Biochemist: The target is a BON domain-containing protein from Sphingobacteriaceae: MGLFDQVNKAVVNQQQQNNYGDVLKKAGINIPNLWVQDVDGTLTIAGTVPDMQTAEKAVAALKSQPGVVNVFNLLEMEDLTSKNIKMKVITQSSNLNIRKGPGTDYEIVGKAKHESQVQLIKKMYNDWYYVRTEDGVEGFSSANYLQGI

The starting design is a 92-residue minibinder: DIFKKIFELAEKAKSKEEFMKSFAKYYDEVSKKIPLSKEEKIKIFATVYTDVQKKFGVDEKTQNFLSELFVLALKVPGENLSKKYEEWLKKQ

This is the structural model for those sequences.
Amino acid sequence: MGLFDQVNKAVVNQQQQNNYGDVLKKAGINIPNLWVQDVDGTLTIAGTVPDMQTAEKAVAALKSQPGVVNVFNLLEMEDLTSKNIKMKVITQSSNLNIRKGPGTDYEIVGKAKHESQVQLIKKMYNDWYYVRTEDGVEGFSSANYLQGI
Amino acid sequence: DIFKKIFELAEKAKSKEEFMKSFAKYYDEVSKKIPLSKEEKIKIFATVYTDVQKKFGVDEKTQNFLSELFVLALKVPGENLSKKYEEWLKKQ
């Protein structure tokens, strides 16, 4: 039984979902698997959003509410695997590093060839994308070297 | 009983930094022994955040970093959160 099922069974957590869900809807933001915890104005938000901009707007909308001290963002970006989105490696001449984590300080686990295509799996914070290369390597790569086809 | 331990770490800590360091170390230990679900990770990180905020207050940089640690916990198996936190502290 998952966290969102547990929330649906807890009366207090159900009220928090409804109240903050309405705040987000008024701001034009719909998160169908929304999970929100409010402990004396300390909020935690989880769920799935299409992009980082939506996540930022959701956090800002919650921060603007009376009594909210802080908002802890655990929102995830949408998994894009089923959309089969391809991106071209637009490095000048080198192969693009595929890393274990979203940053240049993470171990390289593979490379995407210059001018090859990768499949976009998920957009991450800080301009890193989670991708799958033509030869099946999965990992994080800088969005700066990827272009939508 | 992970949550009981987190509570004890928060009660014993004399600073936000001490709590965060002890939590990251504890999480590294637990994640090697126990496969944690996404839902359990969300609850763990929510608990850590609320405990830190309640006792010490949390600035924007620290809460953004906790969010990044959560992403690492979800997507990077075996990532050493304690090492990552120490590296982040040096940059502050």
């Amino acid at each position: 039984m998952g966290l969102f099922d547990q929330v649906n069974k807890a009366v207090v957590n159900q009220q928090q979902q409804n109240n903050y869900g309405d705040v987000l809807k008024k701001a034009g933001i719909n998160i169908p698997n929304l999970w929100v915890q409010d402990v004396d104005g300390t909020l935690t938000i989880a769920g799935t959003v299409p992009d980082m901009q939506t996540a930022e707007k959701a956090v800002a909308a919650l921060k603007s509410q009376p009594g909210v001290v802080n908002v802890f963002n655990l929102l995830e970006m949408e998994d894009l695997t089923s959309k089969n989105i391809k991106m071209k490696v637009i490095t000048q001449s080198s192969n693009l590093n595929i890393r274990k984590g979203p940053g240049t300080d993470y171990e390289i686990v593979g490379k995407a060839k210059h001018e090859s295509q990768v499949q976009l799996i998920k957009k991450m914070y800080n301009d890193w994308y989670y991708v799958r290369t033509e030869d099946g390597v999965e990992g994080f790569s800088s969005a700066n070297y990827l272009q939508g086809i | 009983d992970i949550f009981k331990k987190i509570f004890e770490l928060a009660e014993k800590a004399k600073s936000k930094e001490e709590f965060m360091k002890s939590f990251a170390k504890y999480y590294d230990e637990v994640s090697k022994k126990i496969p944690l679900s996404k839902e359990e990770k969300i609850k763990i990180f929510a608990t850590v955040y609320t405990d830190v905020q309640k006792k010490f207050g949390v600035d924007e940089k620290t809460q953004n970093f906790l969010s990044e640690l959560f992403v690492l916990a979800l997507k990077v198996p075996g990532e050493n959160l304690s090492k990552k936190y120490e590296e982040w502290l040096k940059k502050q």

How does it sit?

Structural biologist: Every structure and binding effect here is inferred by computation, not observed. The binder's third and fourth helices lie against the target's strands. Binder Ile42 and Ala46 rest on target Trp35, binder Tyr49 and Leu66 on target Phe72, and several polar groups hydrogen-bond to target Asn70. From the fifth helix, binder Lys84 reaches a target loop carrying Asp105 and Tyr106. This is our template until a design outperforms it. Residues are the binder's unless I label them as the target's.

Biochemist: What happens with L66I, F70T and K84H?

Structural biologist: Predicted affinity decreases sharply, and no reliable pose emerges. In the template, Leu66 packs against target Phe72, Phe70 against target Leu74, and Lys84 forms a salt bridge with target Asp105. Threonine offers less nonpolar surface, and histidine is short and mostly uncharged, but I can't apportion the blame.

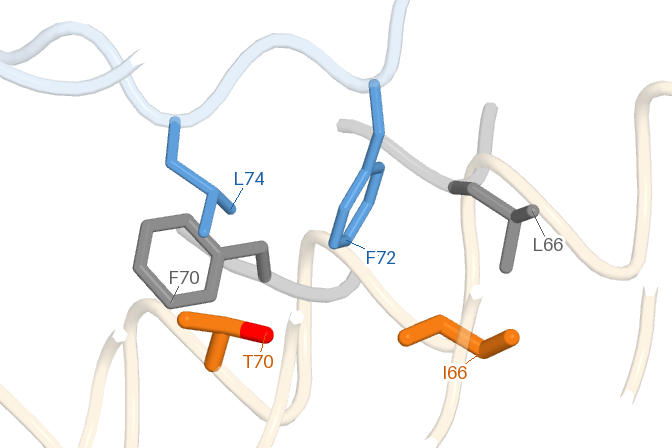
F70T and L66I beside target Phe72 and Leu74, with old side chains gray, new ones orange and target residues blue. The close-ups each come from a single predicted structure, whose polar contacts are dashed; the text counts only contacts that most of the models share.

Biochemist: And I42F with Y49D, in the third helix?

Structural biologist: The modelled interaction gets much weaker, with no dependable placement. Ile42 fits against target Trp35 and Ala46, where phenylalanine may be too bulky. Tyr49 covers target Thr42, Val71 and Phe72 and hydrogen-bonds to target Asn70. Aspartate would bring a charge onto that largely nonpolar patch.

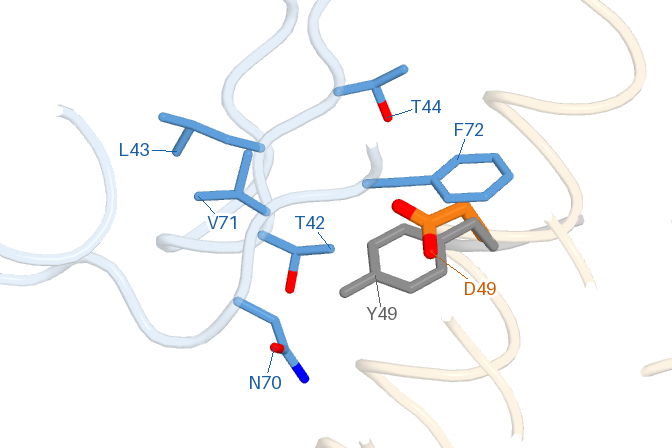
Y49D, overlaid on the earlier pose, with target Thr42, Asn70, Val71 and Phe72.

Biochemist: How about L74I and K84R?

Structural biologist: Predicted affinity increases, and this becomes the template. Ile74 only grazes target Glu76, as leucine did. Arg84 keeps lysine's salt bridge to target Asp105 and its hydrogen bond and packing with target Tyr106, while Val71 gains contact with target Met124. Arginine's flat, charged end may suit an acid beside an aromatic ring, though neither swap is isolated.

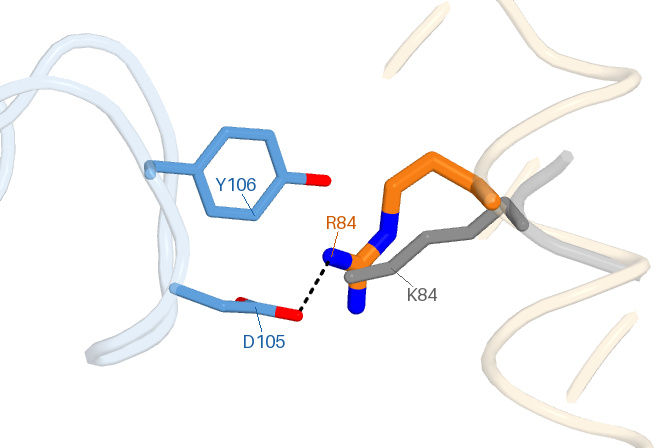
K84R next to target Asp105 and Tyr106.

Biochemist: What do E40S and E87R do?

Structural biologist: Predicted affinity is essentially unchanged. Position 40 has no lasting target contact either way. Arg87, in the fifth helix, makes a salt bridge to target Asp105 that glutamate cannot, but Thr50 and Gln63 lose some packing. The template stays.

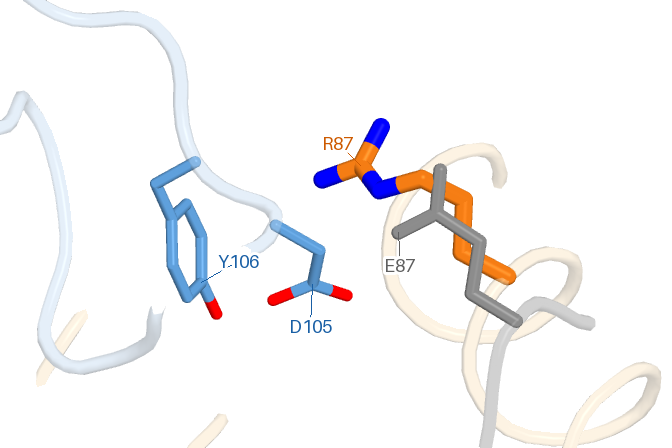
E87R with target Asp105 and Tyr106.

Biochemist: Suppose we pair I2R with L66I?

Structural biologist: The modelled interaction gets weaker. Position 2, in the first helix, stays off the target, and Ile66 still meets target Phe72, so the contacts don't explain it. Isoleucine branches near the backbone and may fit this helix less well, but I2R could also contribute.

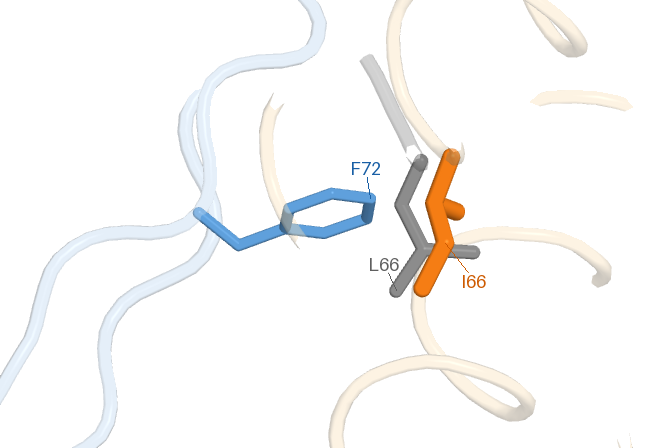
L66I against target Phe72.

Biochemist: And I74V alone?

Structural biologist: Predicted affinity holds about level, so we keep Ile74. Both side chains merely brush target Glu76 from the fourth helix, which suggests the extra carbon does little there.

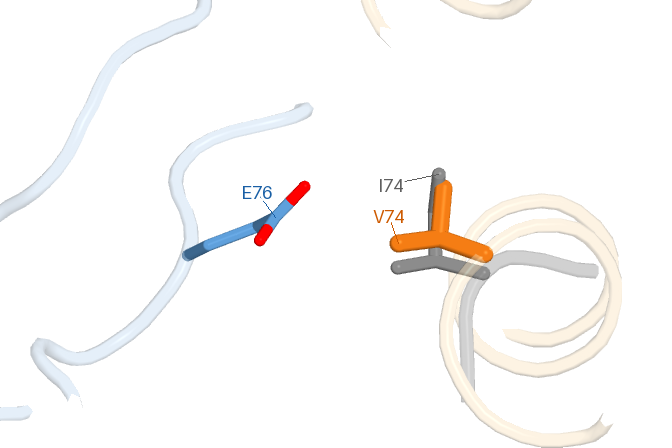
I74V near target Glu76.

Biochemist: What about D1Q, E40H and E87R?

Structural biologist: The modelled interaction stays much the same. Positions 1 and 40 make no sustained contact before or after. Arg87 again pairs with target Asp105, and Thr50 again slips off target Thr42. A new salt bridge evidently needn't bring a net gain.

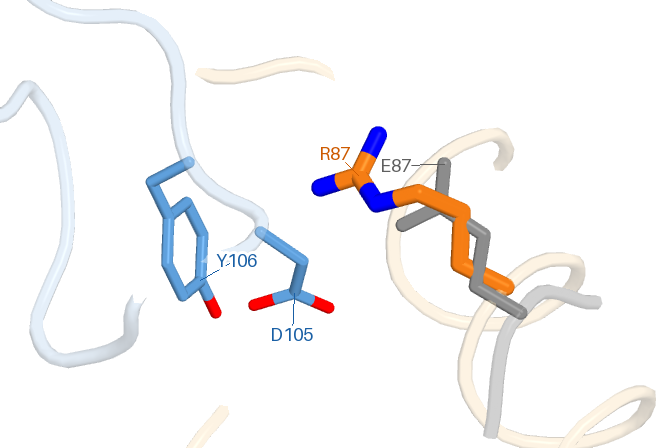
E87R alongside target Asp105 and Tyr106.

Biochemist: How does the design with F45Y and Q63Y fare?

Structural biologist: Its predicted affinity is far lower. Position 45, in the third helix, still just skims target Phe72 and Leu74, now bringing a hydroxyl near them. Tyr63, in the fourth, hydrogen-bonds to the backbone of target Val71 and Asn73 but gives up glutamine's bond to target Asn70. Leu66 also leaves target Phe72, so the new ring may be crowding it.

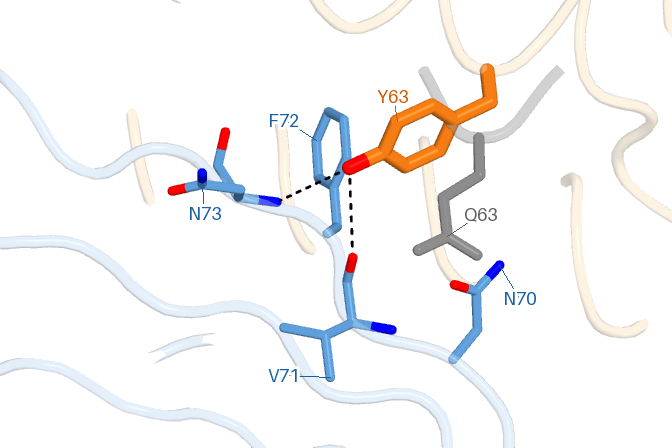
Q63Y with target Asn70, Val71, Phe72 and Asn73.

Biochemist: And E40D, A46T and K54E, all in the third helix?

Structural biologist: Predicted affinity decreases steeply, leaving no trustworthy pose. Ala46 nestles against target Trp35 and Thr44, where threonine may not fit. Lys54 lies near target Asp40, which could repel a glutamate. Glu40 has no regular partner, so I suspect the other swaps more.

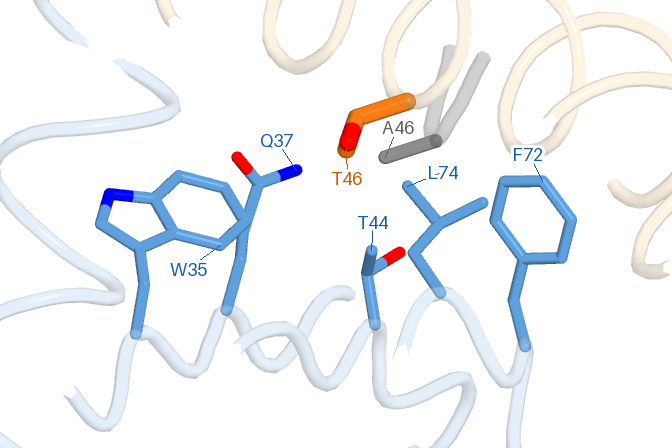
A46T among target Trp35, Gln37, Thr44, Phe72 and Leu74.

Biochemist: What comes of E68D, E79G and R84K?

Structural biologist: The modelled interaction gets weaker. Asp68 comes only into light contact with target Tyr125, and Gly79, in a loop, has no settled contact. Lys84 packs on target Tyr106 but lacks arginine's hydrogen bond there and its salt bridge to target Asp105. Lysine makes both in the starting design, so the accompanying swaps may matter too.

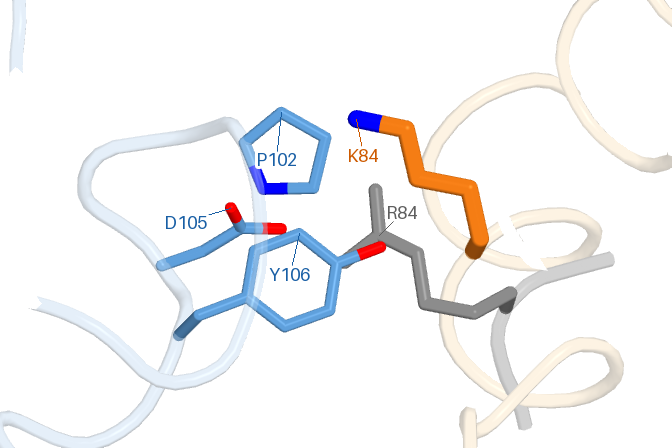
R84K near target Pro102, Asp105 and Tyr106.

Biochemist: What does E40D do by itself?

Structural biologist: Predicted affinity hardly moves, and the template stands. Neither acid engages the target consistently. That points further toward A46T or K54E as the trouble in the earlier combination.

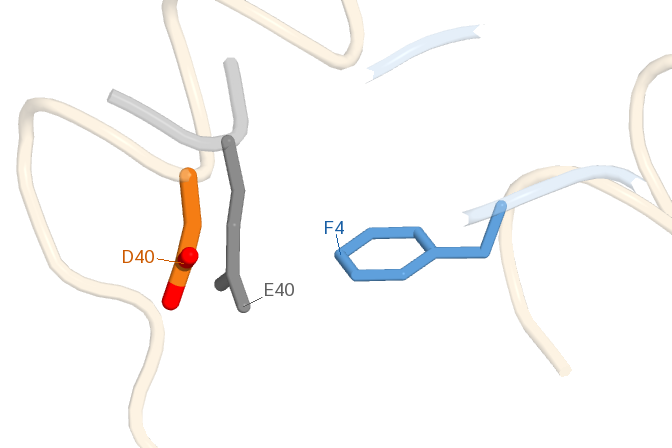
E40D shown with target Phe4.

Biochemist: And D51H?

Structural biologist: Predicted affinity is higher, and this swap alone earns the credit. Asp51, in the third helix, has no stable partner, whereas histidine packs against Leu3 in the target's N-terminal helix. A mostly neutral ring plausibly suits that greasy neighbor better than a carboxylate. This is the new template.

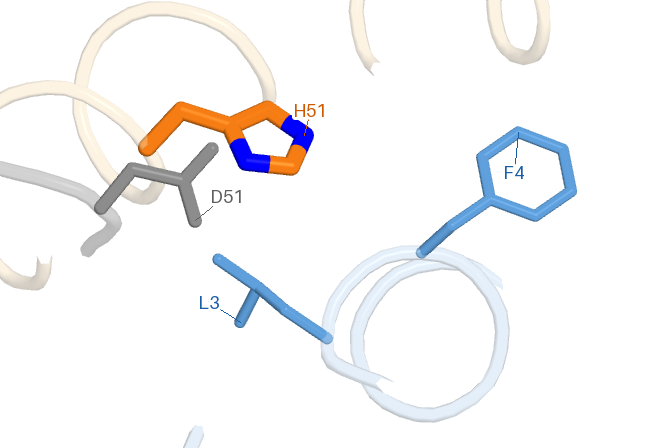
D51H beside target Leu3 and Phe4.

Biochemist: What about Q53E with F70L?

Structural biologist: The modelled interaction gets a great deal weaker. Glu53 hydrogen-bonds to target Thr42, where glutamine packed. Nearby, Lys54 trades its salt bridge with target Asp40 for hydrogen bonds. Leu70 still touches target Leu74, though with a smaller side chain. The lost charge pair or reduced nonpolar cover could be responsible.

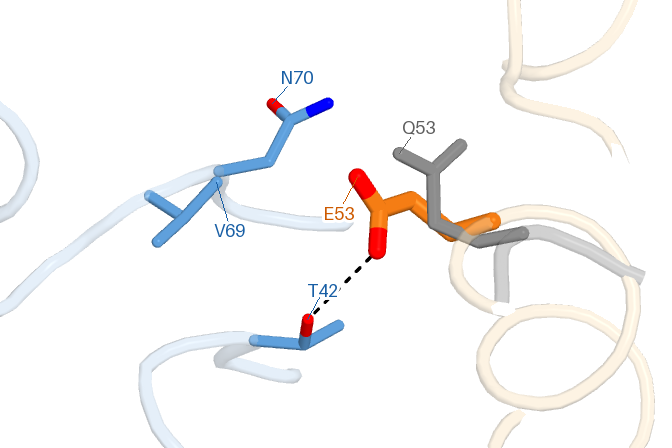
Q53E with target Thr42, Val69 and Asn70.

Biochemist: How do I74L, K75E and E87K work out?

Structural biologist: Predicted affinity increases, and all three carry forward. The restored Leu74 now packs against target Glu76, and Lys87 gains a salt bridge to target Asp105. Glu75, in the fourth helix, removes a positive charge from beside target Lys122 and packs on target Met124, although it sits close to the like-charged target Glu76. Relieving the lysine repulsion is a plausible benefit, but the swaps aren't separated.

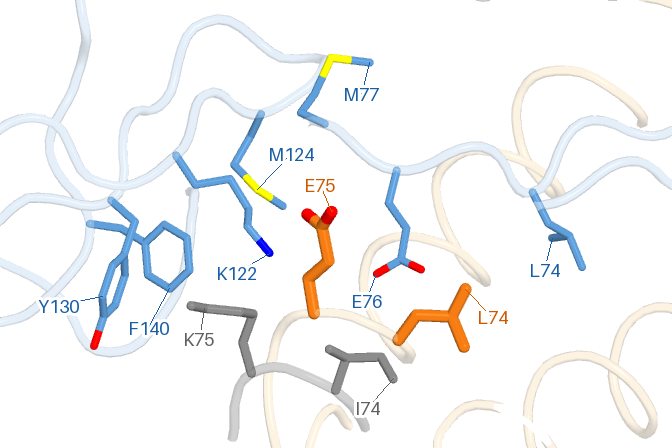
K75E and I74L near target Glu76, Lys122 and Met124.

Biochemist: And L72M with L74R?

Structural biologist: There is no real change in predicted affinity, so the template remains. Position 72 shifts its packing from target Pro102 to target Tyr106. Arg74 replaces leucine's packing on target Glu76 with a salt bridge, while Phe45, Ser67 and Glu75 each lose some packing. Gains and losses may cancel.

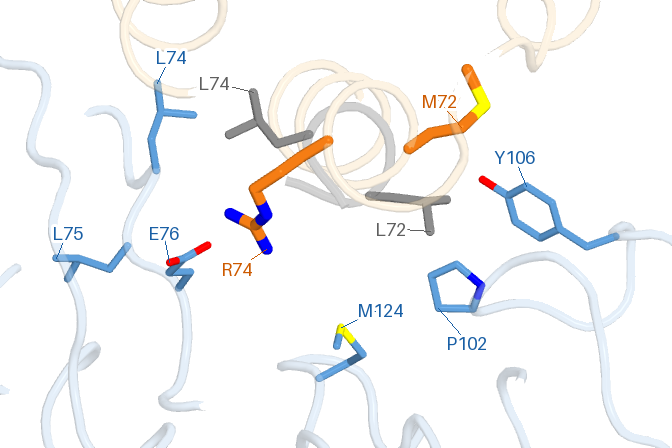
L74R and L72M with target Glu76, Pro102 and Tyr106.

Biochemist: What happens with F7M and Q63K?

Structural biologist: The modelled interaction gets stronger, and this design takes over as the template. Met7, in the first helix, just reaches target Phe4. Our Lys63 keeps glutamine's hydrogen bonds to target Asn70 and the backbone of target Val71, and adds packing on target Asn70 and Phe72. Gln53 also takes up a bond to target Asn70 as Tyr49 lets go. Lysine's long, flexible chain may fit well enough to offset the nearby charge of the target's own Lys63, though Met7 could share the credit.

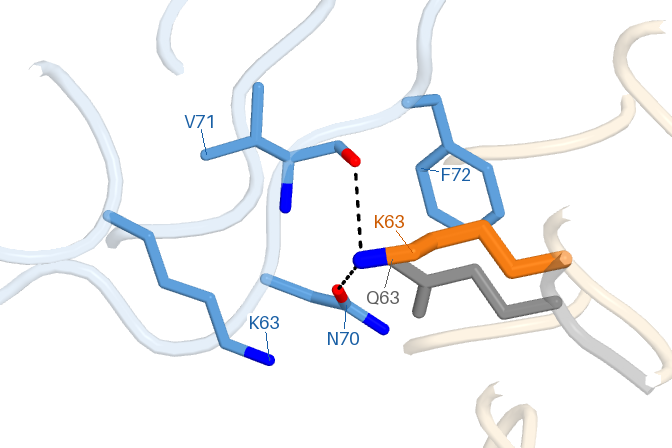
Q63K among target Lys63, Asn70, Val71 and Phe72.

Biochemist: How about M7L, T47D and E79Q?

Structural biologist: Predicted affinity is lower. Leu7 no longer reaches target Phe4, and Asp47 loses threonine's packing on target Leu3, a poor partner for a charge. Gln79 gives up glutamate's hydrogen bond and packing with target Tyr106, only brushing target Lys100. Any of these losses could matter.

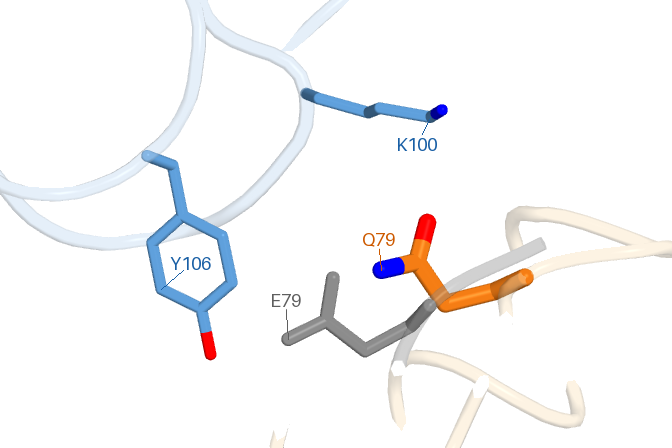
E79Q with target Lys100 and Tyr106.

Biochemist: And F3H with K63R?

Structural biologist: Predicted affinity stays about where it was, and the template is kept. His3 drops phenylalanine's contact with target Phe4. Arg63 retains the hydrogen bond to target Asn70 and the packing on target Phe72, but not the backbone bond to target Val71. Phe45 regains contact with target Leu74, perhaps compensating.

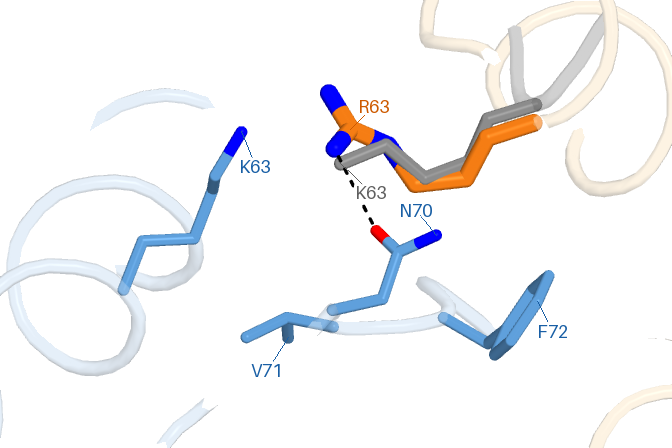
K63R beside target Lys63, Asn70, Val71 and Phe72.

Biochemist: Which design is best overall?

Structural biologist: The one carrying F7M, D51H, Q63K, K75E, K84R and E87K. Its predicted affinity is far higher than at the start, and its interface is modelled with confidence.

Its sequence is: DIFKKIMELAEKAKSKEEFMKSFAKYYDEVSKKIPLSKEEKIKIFATVYTHVQKKFGVDEKTKNFLSELFVLALEVPGENLSKRYEKWLKKQ

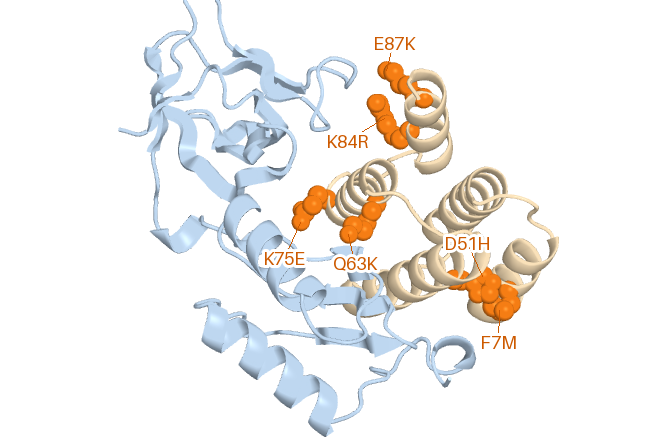
The final complex, with the target pale blue, the binder pale orange and side chains that differ from the start as orange spheres.

Biochemist: So what does this target want from a binder?

Structural biologist: The predictions favor close, largely nonpolar packing on its strands: Ile42 and a small Ala46 against target Trp35, and aromatic Tyr49 and Phe70 over the patch formed by target Phe72 and Leu74. Around target Asn70 they favor neutral Gln53 and a long, flexible hydrogen-bond donor at 63. Near target Leu3, they prefer histidine to aspartate at 51.

At the edges, they favor complementary charges. In the best design, Lys38 pairs with target Glu76, Lys54 with target Asp40, Glu75 with target Lys122, and Arg84 and Lys87 with target Asp105, while Glu79 hydrogen-bonds to target Tyr106. Positions 40 and 74 tolerate variety.

Designs fare worse with added bulk at 42 or 46, tyrosine at 45 and 63, isoleucine at 66, smaller residues at 70, or acids at 47, 49, 53 or 54. Those swaps all come in combinations, so treat them as things to avoid provisionally.